Q: One phenylalanine stands out on a helix of this site, near a cluster of aspartates. The target is a polymerase nucleotidyl transferase domain-containing protein from Pseudomonadota, and the binder is a nanobody.

Target: MPELALERLDMQPQHLALLRELLHQHLPQAEVWAYGSRVNGDGHEASDLDLVVRQPADPKQETPALWEMKEALVESNLPIRVDVVDWAHIPASFHREIERAYVVVQTGSGDA

Starting nanobody: DVQLVESGGGLVQPGGSLRLSCAASGDTSGINRTGWYRQAPGKQRELVATILIDGSTQYADSVKGRFTISRDNAKNTVYLQMNSLRPEDTAVYYCNAKVIGGGLGFAYYWGQGTLVTVSS

Folding the sequences together gives this model.
Amino acid sequence: MPELALERLDMQPQHLALLRELLHQHLPQAEVWAYGSRVNGDGHEASDLDLVVRQPADPKQETPALWEMKEALVESNLPIRVDVVDWAHIPASFHREIERAYVVVQTGSGDA
Amino acid sequence: DVQLVESGGGLVQPGGSLRLSCAASGDTSGINRTGWYRQAPGKQRELVATILIDGSTQYADSVKGRFTISRDNAKNTVYLQMNSLRPEDTAVYYCNAKVIGGGLGFAYYWGQGTLVTVSS
């Protein structure tokens, strides 16, 4: 199953709450997925958090203001390195890797 | 697996420039992040610059405005252009790749390093 339940995200609850607050504050309209080792069962305390941001109405469009959100993450108390990529700027083969196992962290479009 | 080979290090005077190269070979299709790290004698290895699969970049504060990371996808090579070099930039520079694949999460690969010496 490509989409996994949010509970499958290997992340302390207080850190997840901070992340979701920052995402909603800076990118409220974006759909945000987590993938990689924190999702596929291979995570640990020092693992990166890997996020991809998507425009739900048209995933080929880049996400505006992504730089501001990345800066907010760096300045926050989140003690995890976060790699954030734009779905519109990565190749289709990498889309397929992400789609093998991911968790939706934010749905965007007012569903947040 | 991914193999990384750095090149371009050497001796340079303060204010000079060098370009480092990190050539990737093997199964490079899953590379999510490539980065440059450096280690000066007696110090811990520190991040210098990274470039993600979407082209976005990040730099250590100490090198912003002087160093530029870039990528040539056709050659599977990442570059670090180092301008306005200072003696404190002296270090062994290492290339690192974070690679996704196979449902096991990420694997991390390192090159053997290239020495940069900045001295008058």

How do they meet?

A: The nanobody's CDR loops cover that residue, target Phe94, along with target Asp48, Asp50 and Asp83. Numbering is sequential along each chain, without an antibody scheme. Every structure and binding verdict here is computed rather than measured. Each mutant is compared with the template, the best design so far.

Q: Would G30F leave the nanobody binding any differently from the start?

A: Yes, far more strongly, by prediction. Gly30 in CDR1 only grazes target Phe94, whereas Phe30 rests against Ser93, Phe94 and Glu97 on that helix. The ring probably covers surface that glycine leaves bare. This becomes the template.

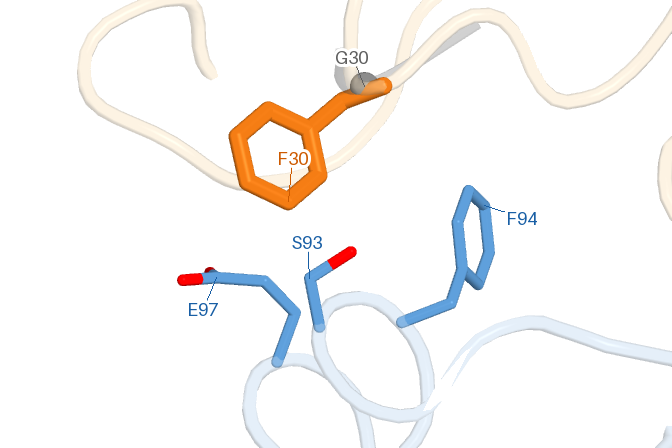
G30F beside target Ser93, Phe94 and Glu97, with the old residue gray, the new orange and the target blue. Throughout, dashed lines are the polar contacts of just the one model drawn; the description keeps to bonds found in a majority of the models.

Q: Would I100F+F106T be a stronger or a weaker candidate?

A: Stronger, the prediction suggests. In CDR3, Phe100 keeps isoleucine's contacts with target Tyr35 and Phe94 and adds Gly36, Glu97 and Ile98. Thr106 largely gives up phenylalanine's packing against target Gly36 and Ser37. The gain may outweigh that loss, though neither mutation is isolated. Both join the template.

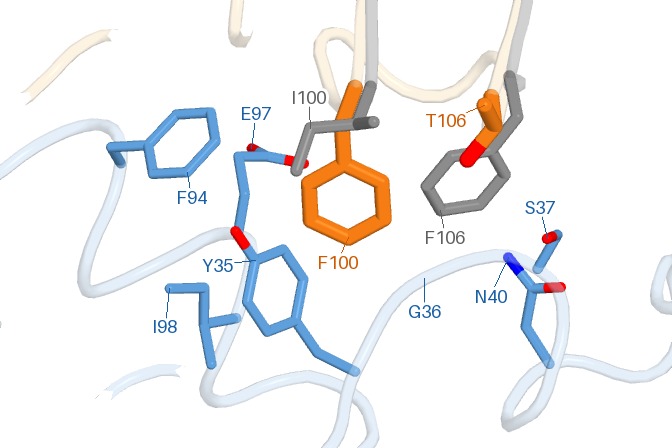
I100F+F106T with target Tyr35, Gly36, Ser37, Phe94, Glu97 and Ile98.

Q: Is S56I+G103D harmful or helpful to the complex?

A: Very harmful, as modelled. Isoleucine cannot keep the hydrogen bond from Ser56 in CDR2 to target Lys70. In CDR3, Gly103 brushes target Glu97, while Asp103 finds no lasting partner. The lost bond or repulsion between the acids could be responsible.

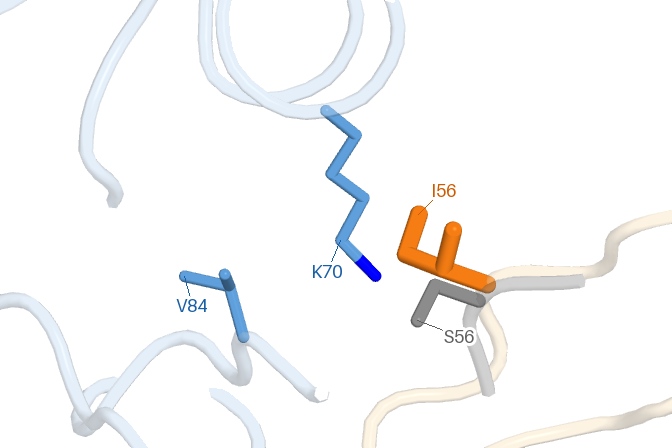
S56I near target Lys70 and Val84.

Q: Is T106Y worth synthesizing for tighter binding?

A: No, it is predicted to bind worse. Thr106 skims target Gly36 and Ser37; tyrosine lies against Gly36 and Asp50 and hydrogen-bonds to the latter. Binder Phe30 also gains target Phe94. However, binder Phe100 loses target Gly36, and binder Gly102 loses its backbone bond to target Glu97, so fitting the ring may disturb CDR3.

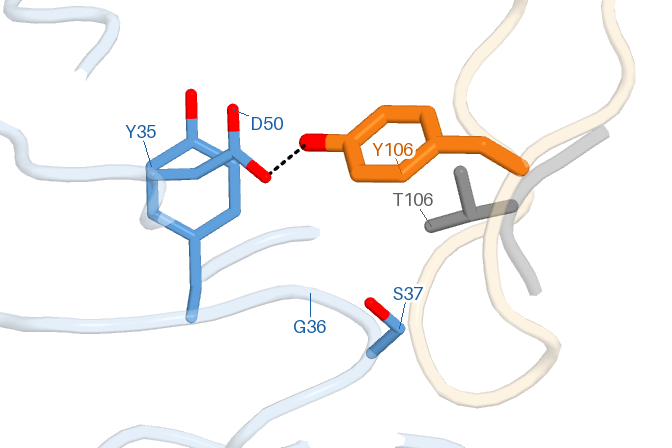
T106Y among target Tyr35, Gly36, Ser37 and Asp50.

Q: Weaker or stronger: the nanobody with F30M+Q58V?

A: Much weaker, by prediction. Met30 touches target Phe94 and Glu97, where the template's Phe30 touches only Glu97. Val58 in CDR2 loses glutamine's faint contact with target Val74 and Arg81. Binder Tyr37 gains a hydrogen bond to Arg81, while binder Gly102 loses its bond to Glu97. These mixed changes hardly explain so large a drop.

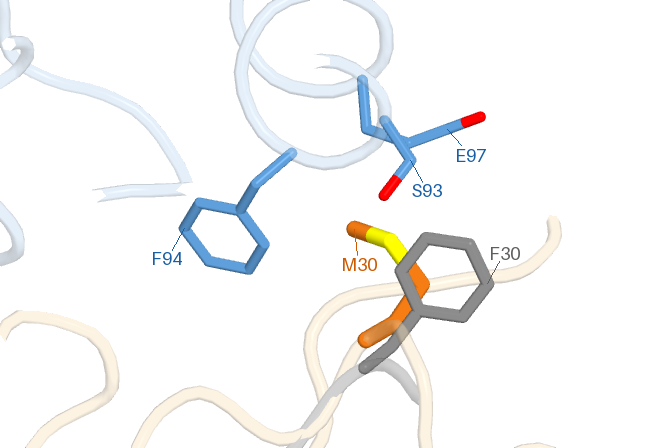
F30M beside target Ser93, Phe94 and Glu97.

Q: Would F30Y+I53L bind any differently from the template?

A: Yes, more weakly, as computed. Tyr30 still meets target Glu97, and Leu53 in CDR2 meets target Ile90, Pro91 and Phe94 just as isoleucine does. The contacts offer no explanation.

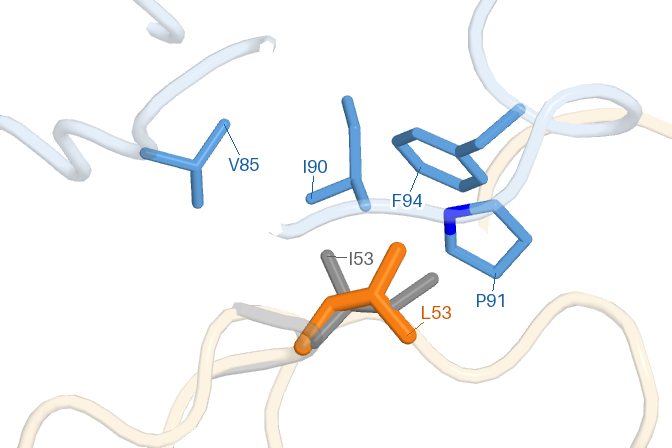
I53L with target Val85, Ile90, Pro91 and Phe94.

Q: Would R33W+G101K make a stronger or a weaker candidate?

A: A far weaker one, the prediction suggests. Arg33 in CDR1 forms salt bridges with target Asp48 and Asp83. Tryptophan still leans on target Arg81 and hydrogen-bonds to Asp83, but lacks the charge this acidic patch probably favors. Lys101 in CDR3 loses glycine's light touch on target Glu97, and binder Asn32, Leu52 and Ile53 all lose some packing.

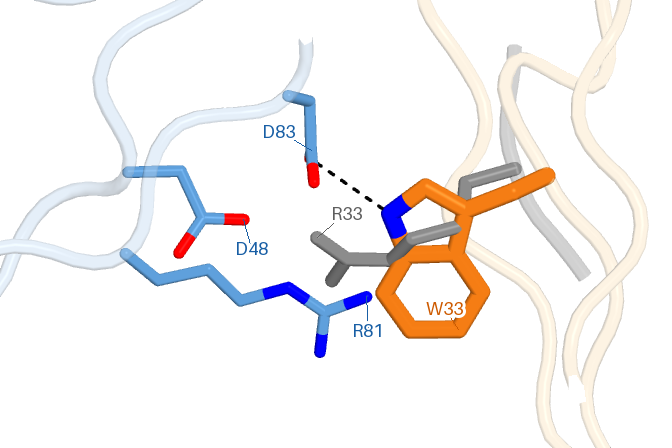
R33W near target Asp48, Arg81 and Asp83.

Q: Does R33K+I53L help or harm the complex?

A: It does great predicted harm. Lys33 keeps the bridges to target Asp48 and Asp83, and Leu53 keeps isoleucine's partners. Yet binder Asn32 loses its hydrogen bond to target Tyr35, and binder Phe100 leaves target Phe94. Arginine's shape may matter beyond its charge, though I53L could share the blame.

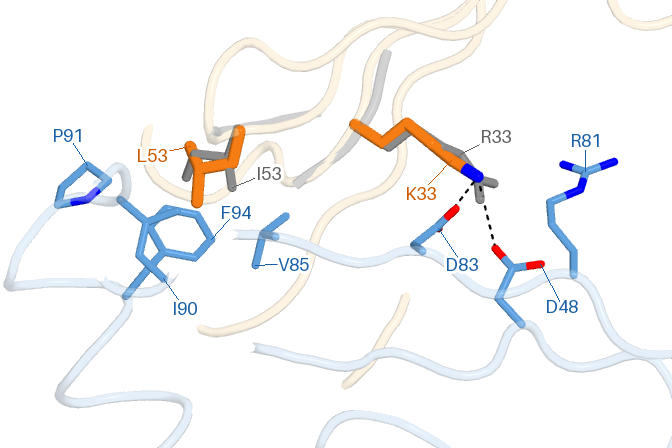
R33K+I53L with target Asp48, Asp83, Ile90, Pro91 and Phe94.

Q: If I want tighter binding, is D54I+K98R worth making?

A: No, it is expected to bind far worse. In the template, Asp54 in CDR2 sits against target Val85 and His89 and hydrogen-bonds to the Asp86 backbone, while Lys98 in CDR3 bridges target Asp48, Asp50 and Asp83. The mutant cannot be placed reliably, so its contacts are unknown.

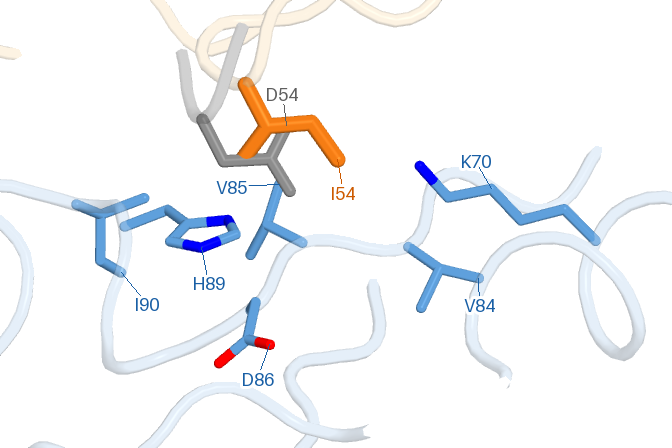
D54I with target Val85, Asp86 and His89.

Q: Weaker or stronger with N32F+D54E?

A: Much weaker, as modelled. Phe32 in CDR1 keeps target Phe94 and gains Val85, but forfeits asparagine's bond to Tyr35. Glu54 trades the target Asp86 backbone bond for a salt bridge with Lys70. Binder Leu52, Ile53 and Phe100 lose some packing, suggesting that the larger side chains unsettle the fit.

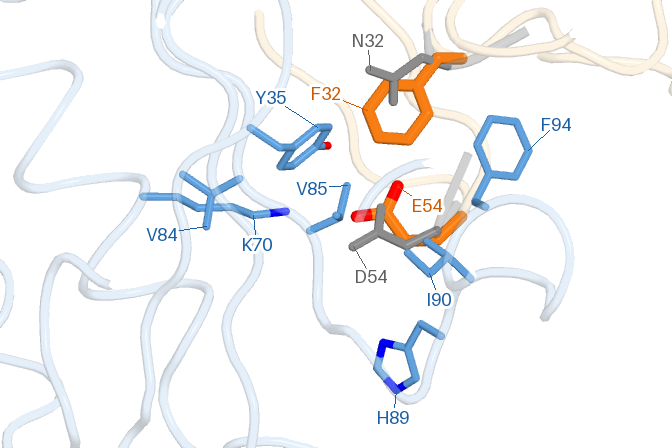
N32F+D54E among target Tyr35, Lys70, Val85, His89 and Phe94.

Q: Would T50Q+D54N change how the nanobody binds?

A: Yes, predicted binding is far weaker. In the template's CDR2, Thr50 hydrogen-bonds to target Arg81, and Asp54 to the target Asp86 backbone. Either bond might suffer, but the mutant has no trustworthy arrangement to inspect.

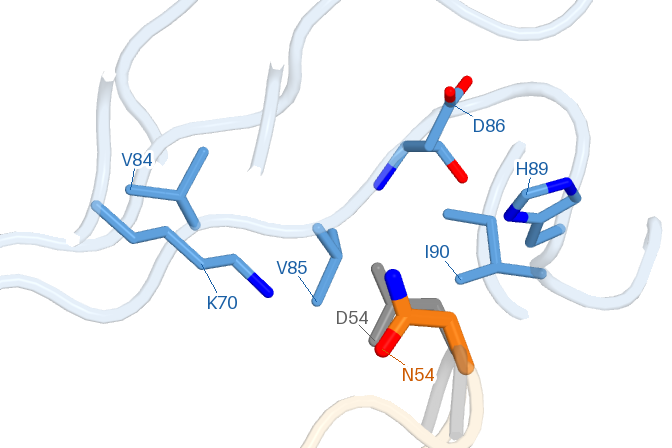
D54N with target Val85, Asp86 and His89.

Q: Would K98Y+Y108K be a stronger or a weaker candidate?

A: Far weaker, by prediction. The template's CDR3 meets the target's aspartate cluster through Lys98, with Tyr108 hydrogen-bonding to target Asp48. The mutant's placement is uncertain, but a lysine at 108 plausibly cannot replace one at 98.

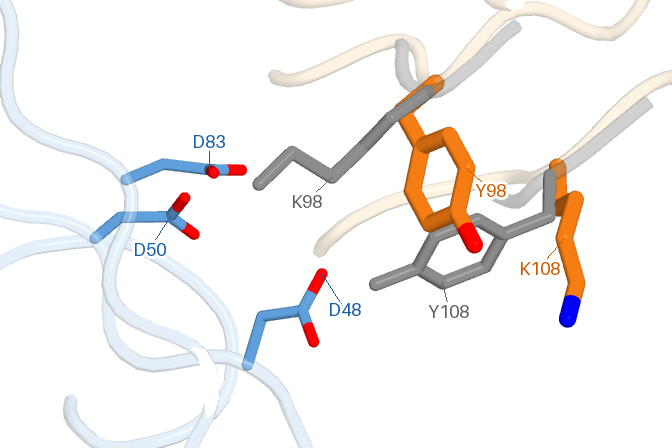
K98Y+Y108K with target Asp48, Asp50 and Asp83.

Q: Is F100K+T106I harmful or helpful?

A: Very harmful, as computed. Lys100 retains target Tyr35 and Phe94 and bridges to Asp50, but loses the ring's contacts with Gly36, Glu97 and Ile98. Ile106 settles against target Ser37, which threonine only skims. The new salt bridge apparently cannot repay the lost packing.

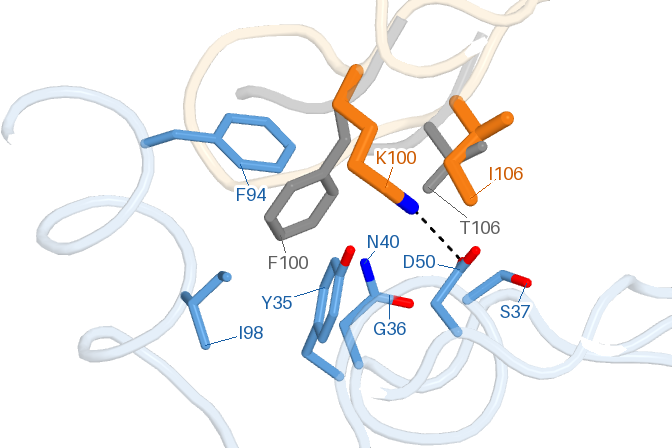
F100K+T106I among target Tyr35, Ser37, Asp50, Phe94 and Ile98.

Q: Is D54N alone worth synthesizing for a tighter complex?

A: No, it is predicted to bind far worse. Asn54 still touches target Val85 and His89, but the Asp86 backbone bond disappears. Since the side chains are similar in size, the carboxylate probably matters, as a better acceptor for a backbone NH.

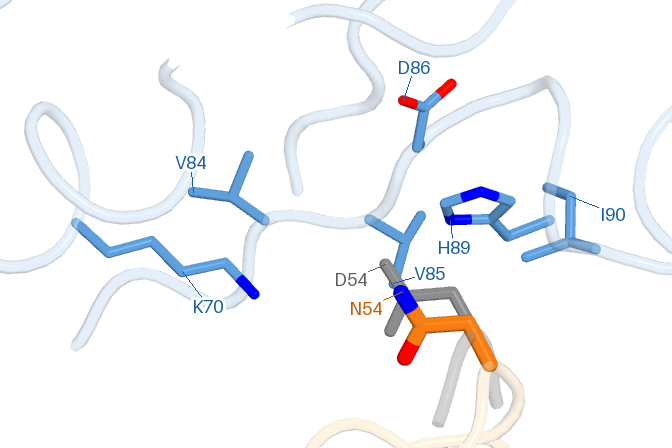
D54N beside target Val85, Asp86 and His89.

Q: Weaker or stronger: the nanobody with N32L+L52Y?

A: Stronger, as modelled. Leu32 stays on target Phe94 but gives up asparagine's bond to Tyr35. Tyr52 in CDR2 keeps leucine's packing against target Asp83 and Val85 and adds a hydrogen bond to Asp83. Binder Arg33, Tyr37 and Lys98 gain contacts with target Asp83, Arg81 and Asp48 respectively, though binder Gly102 loses its bond to target Glu97. A snugger fit around the acids may explain the gain. Both mutations join the template.

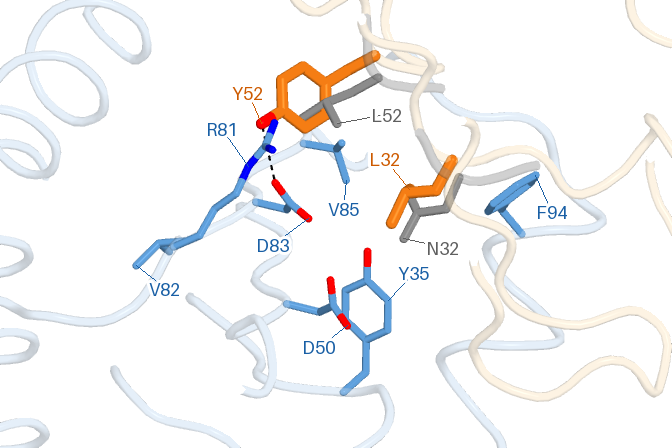
N32L+L52Y with target Tyr35, Asp83, Val85 and Phe94.

Q: Would Y52F bind any differently from this template?

A: Yes, more weakly, by prediction. Phe52 preserves the packing against target Asp83 and Val85 but cannot hydrogen-bond to Asp83. Elsewhere, binder Leu32, Gly103 and Leu104 gain contacts while Ile53 and Phe100 lose some. Only the hydroxyl is removed, so its bond probably helps position the nanobody.

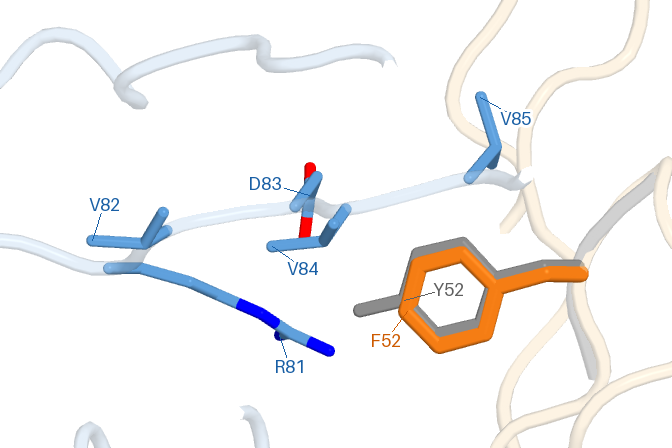
Y52F beside target Asp83 and Val85.

Q: Would D54H be a stronger or a weaker candidate?

A: Far weaker, the prediction suggests. His54 keeps target Val85 and His89 but, like asparagine, misses the Asp86 backbone bond. Binder Tyr52 and Ile53 also lose target Val85 and Ile90 respectively, as though CDR2 has lost an anchor.

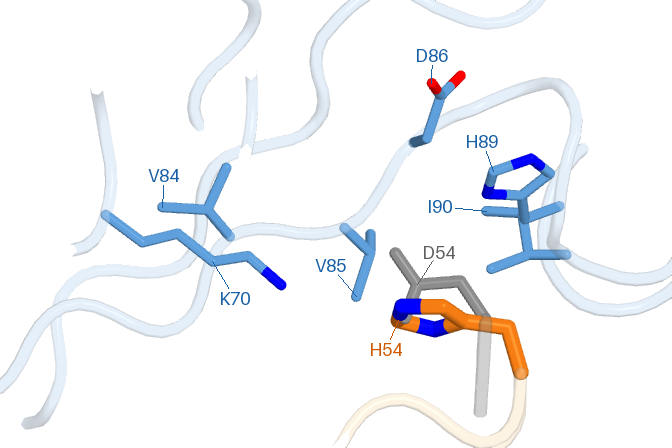
D54H near target Val85, Asp86, His89 and Ile90.

Q: Which design comes out best overall?

A: The one carrying G30F+N32L+L52Y+I100F+F106T, with a confidently modelled interface and far better predicted binding than the start.

Its sequence: DVQLVESGGGLVQPGGSLRLSCAASGDTSFILRTGWYRQAPGKQRELVATIYIDGSTQYADSVKGRFTISRDNAKNTVYLQMNSLRPEDTAVYYCNAKVFGGGLGTAYYWGQGTLVTVSS

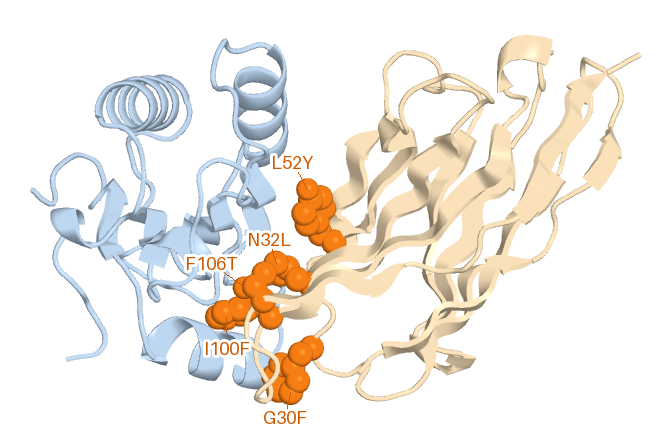
The final complex, with the target pale blue, the nanobody pale orange and the mutated side chains as orange spheres.

Q: What does this target want from a binder?

A: The predictions favor positive charge facing target Asp48, Asp50 and Asp83, supplied by binder Arg33 and Lys98 and supported by hydrogen bonds from Tyr52 and Tyr108. Around the target's Phe94 helix, they favor aromatic rings at binder positions 30 and 100, with nonpolar Leu32 and Ile53 alongside. They also favor aspartate at binder position 54 for the target Asp86 backbone, while the binder's small hydroxyl residues Thr50 and Ser56 reach target Arg81 and Lys70.

Single mutations support binder Phe30, Tyr52 and Asp54, and threonine over tyrosine at 106; the other preferences rest on paired mutations and contacts. The predictions argue against replacing Asp54, disturbing the basic pair, or trading established packing and hydrogen bonds for a new salt bridge, even when the substitution looks conservative.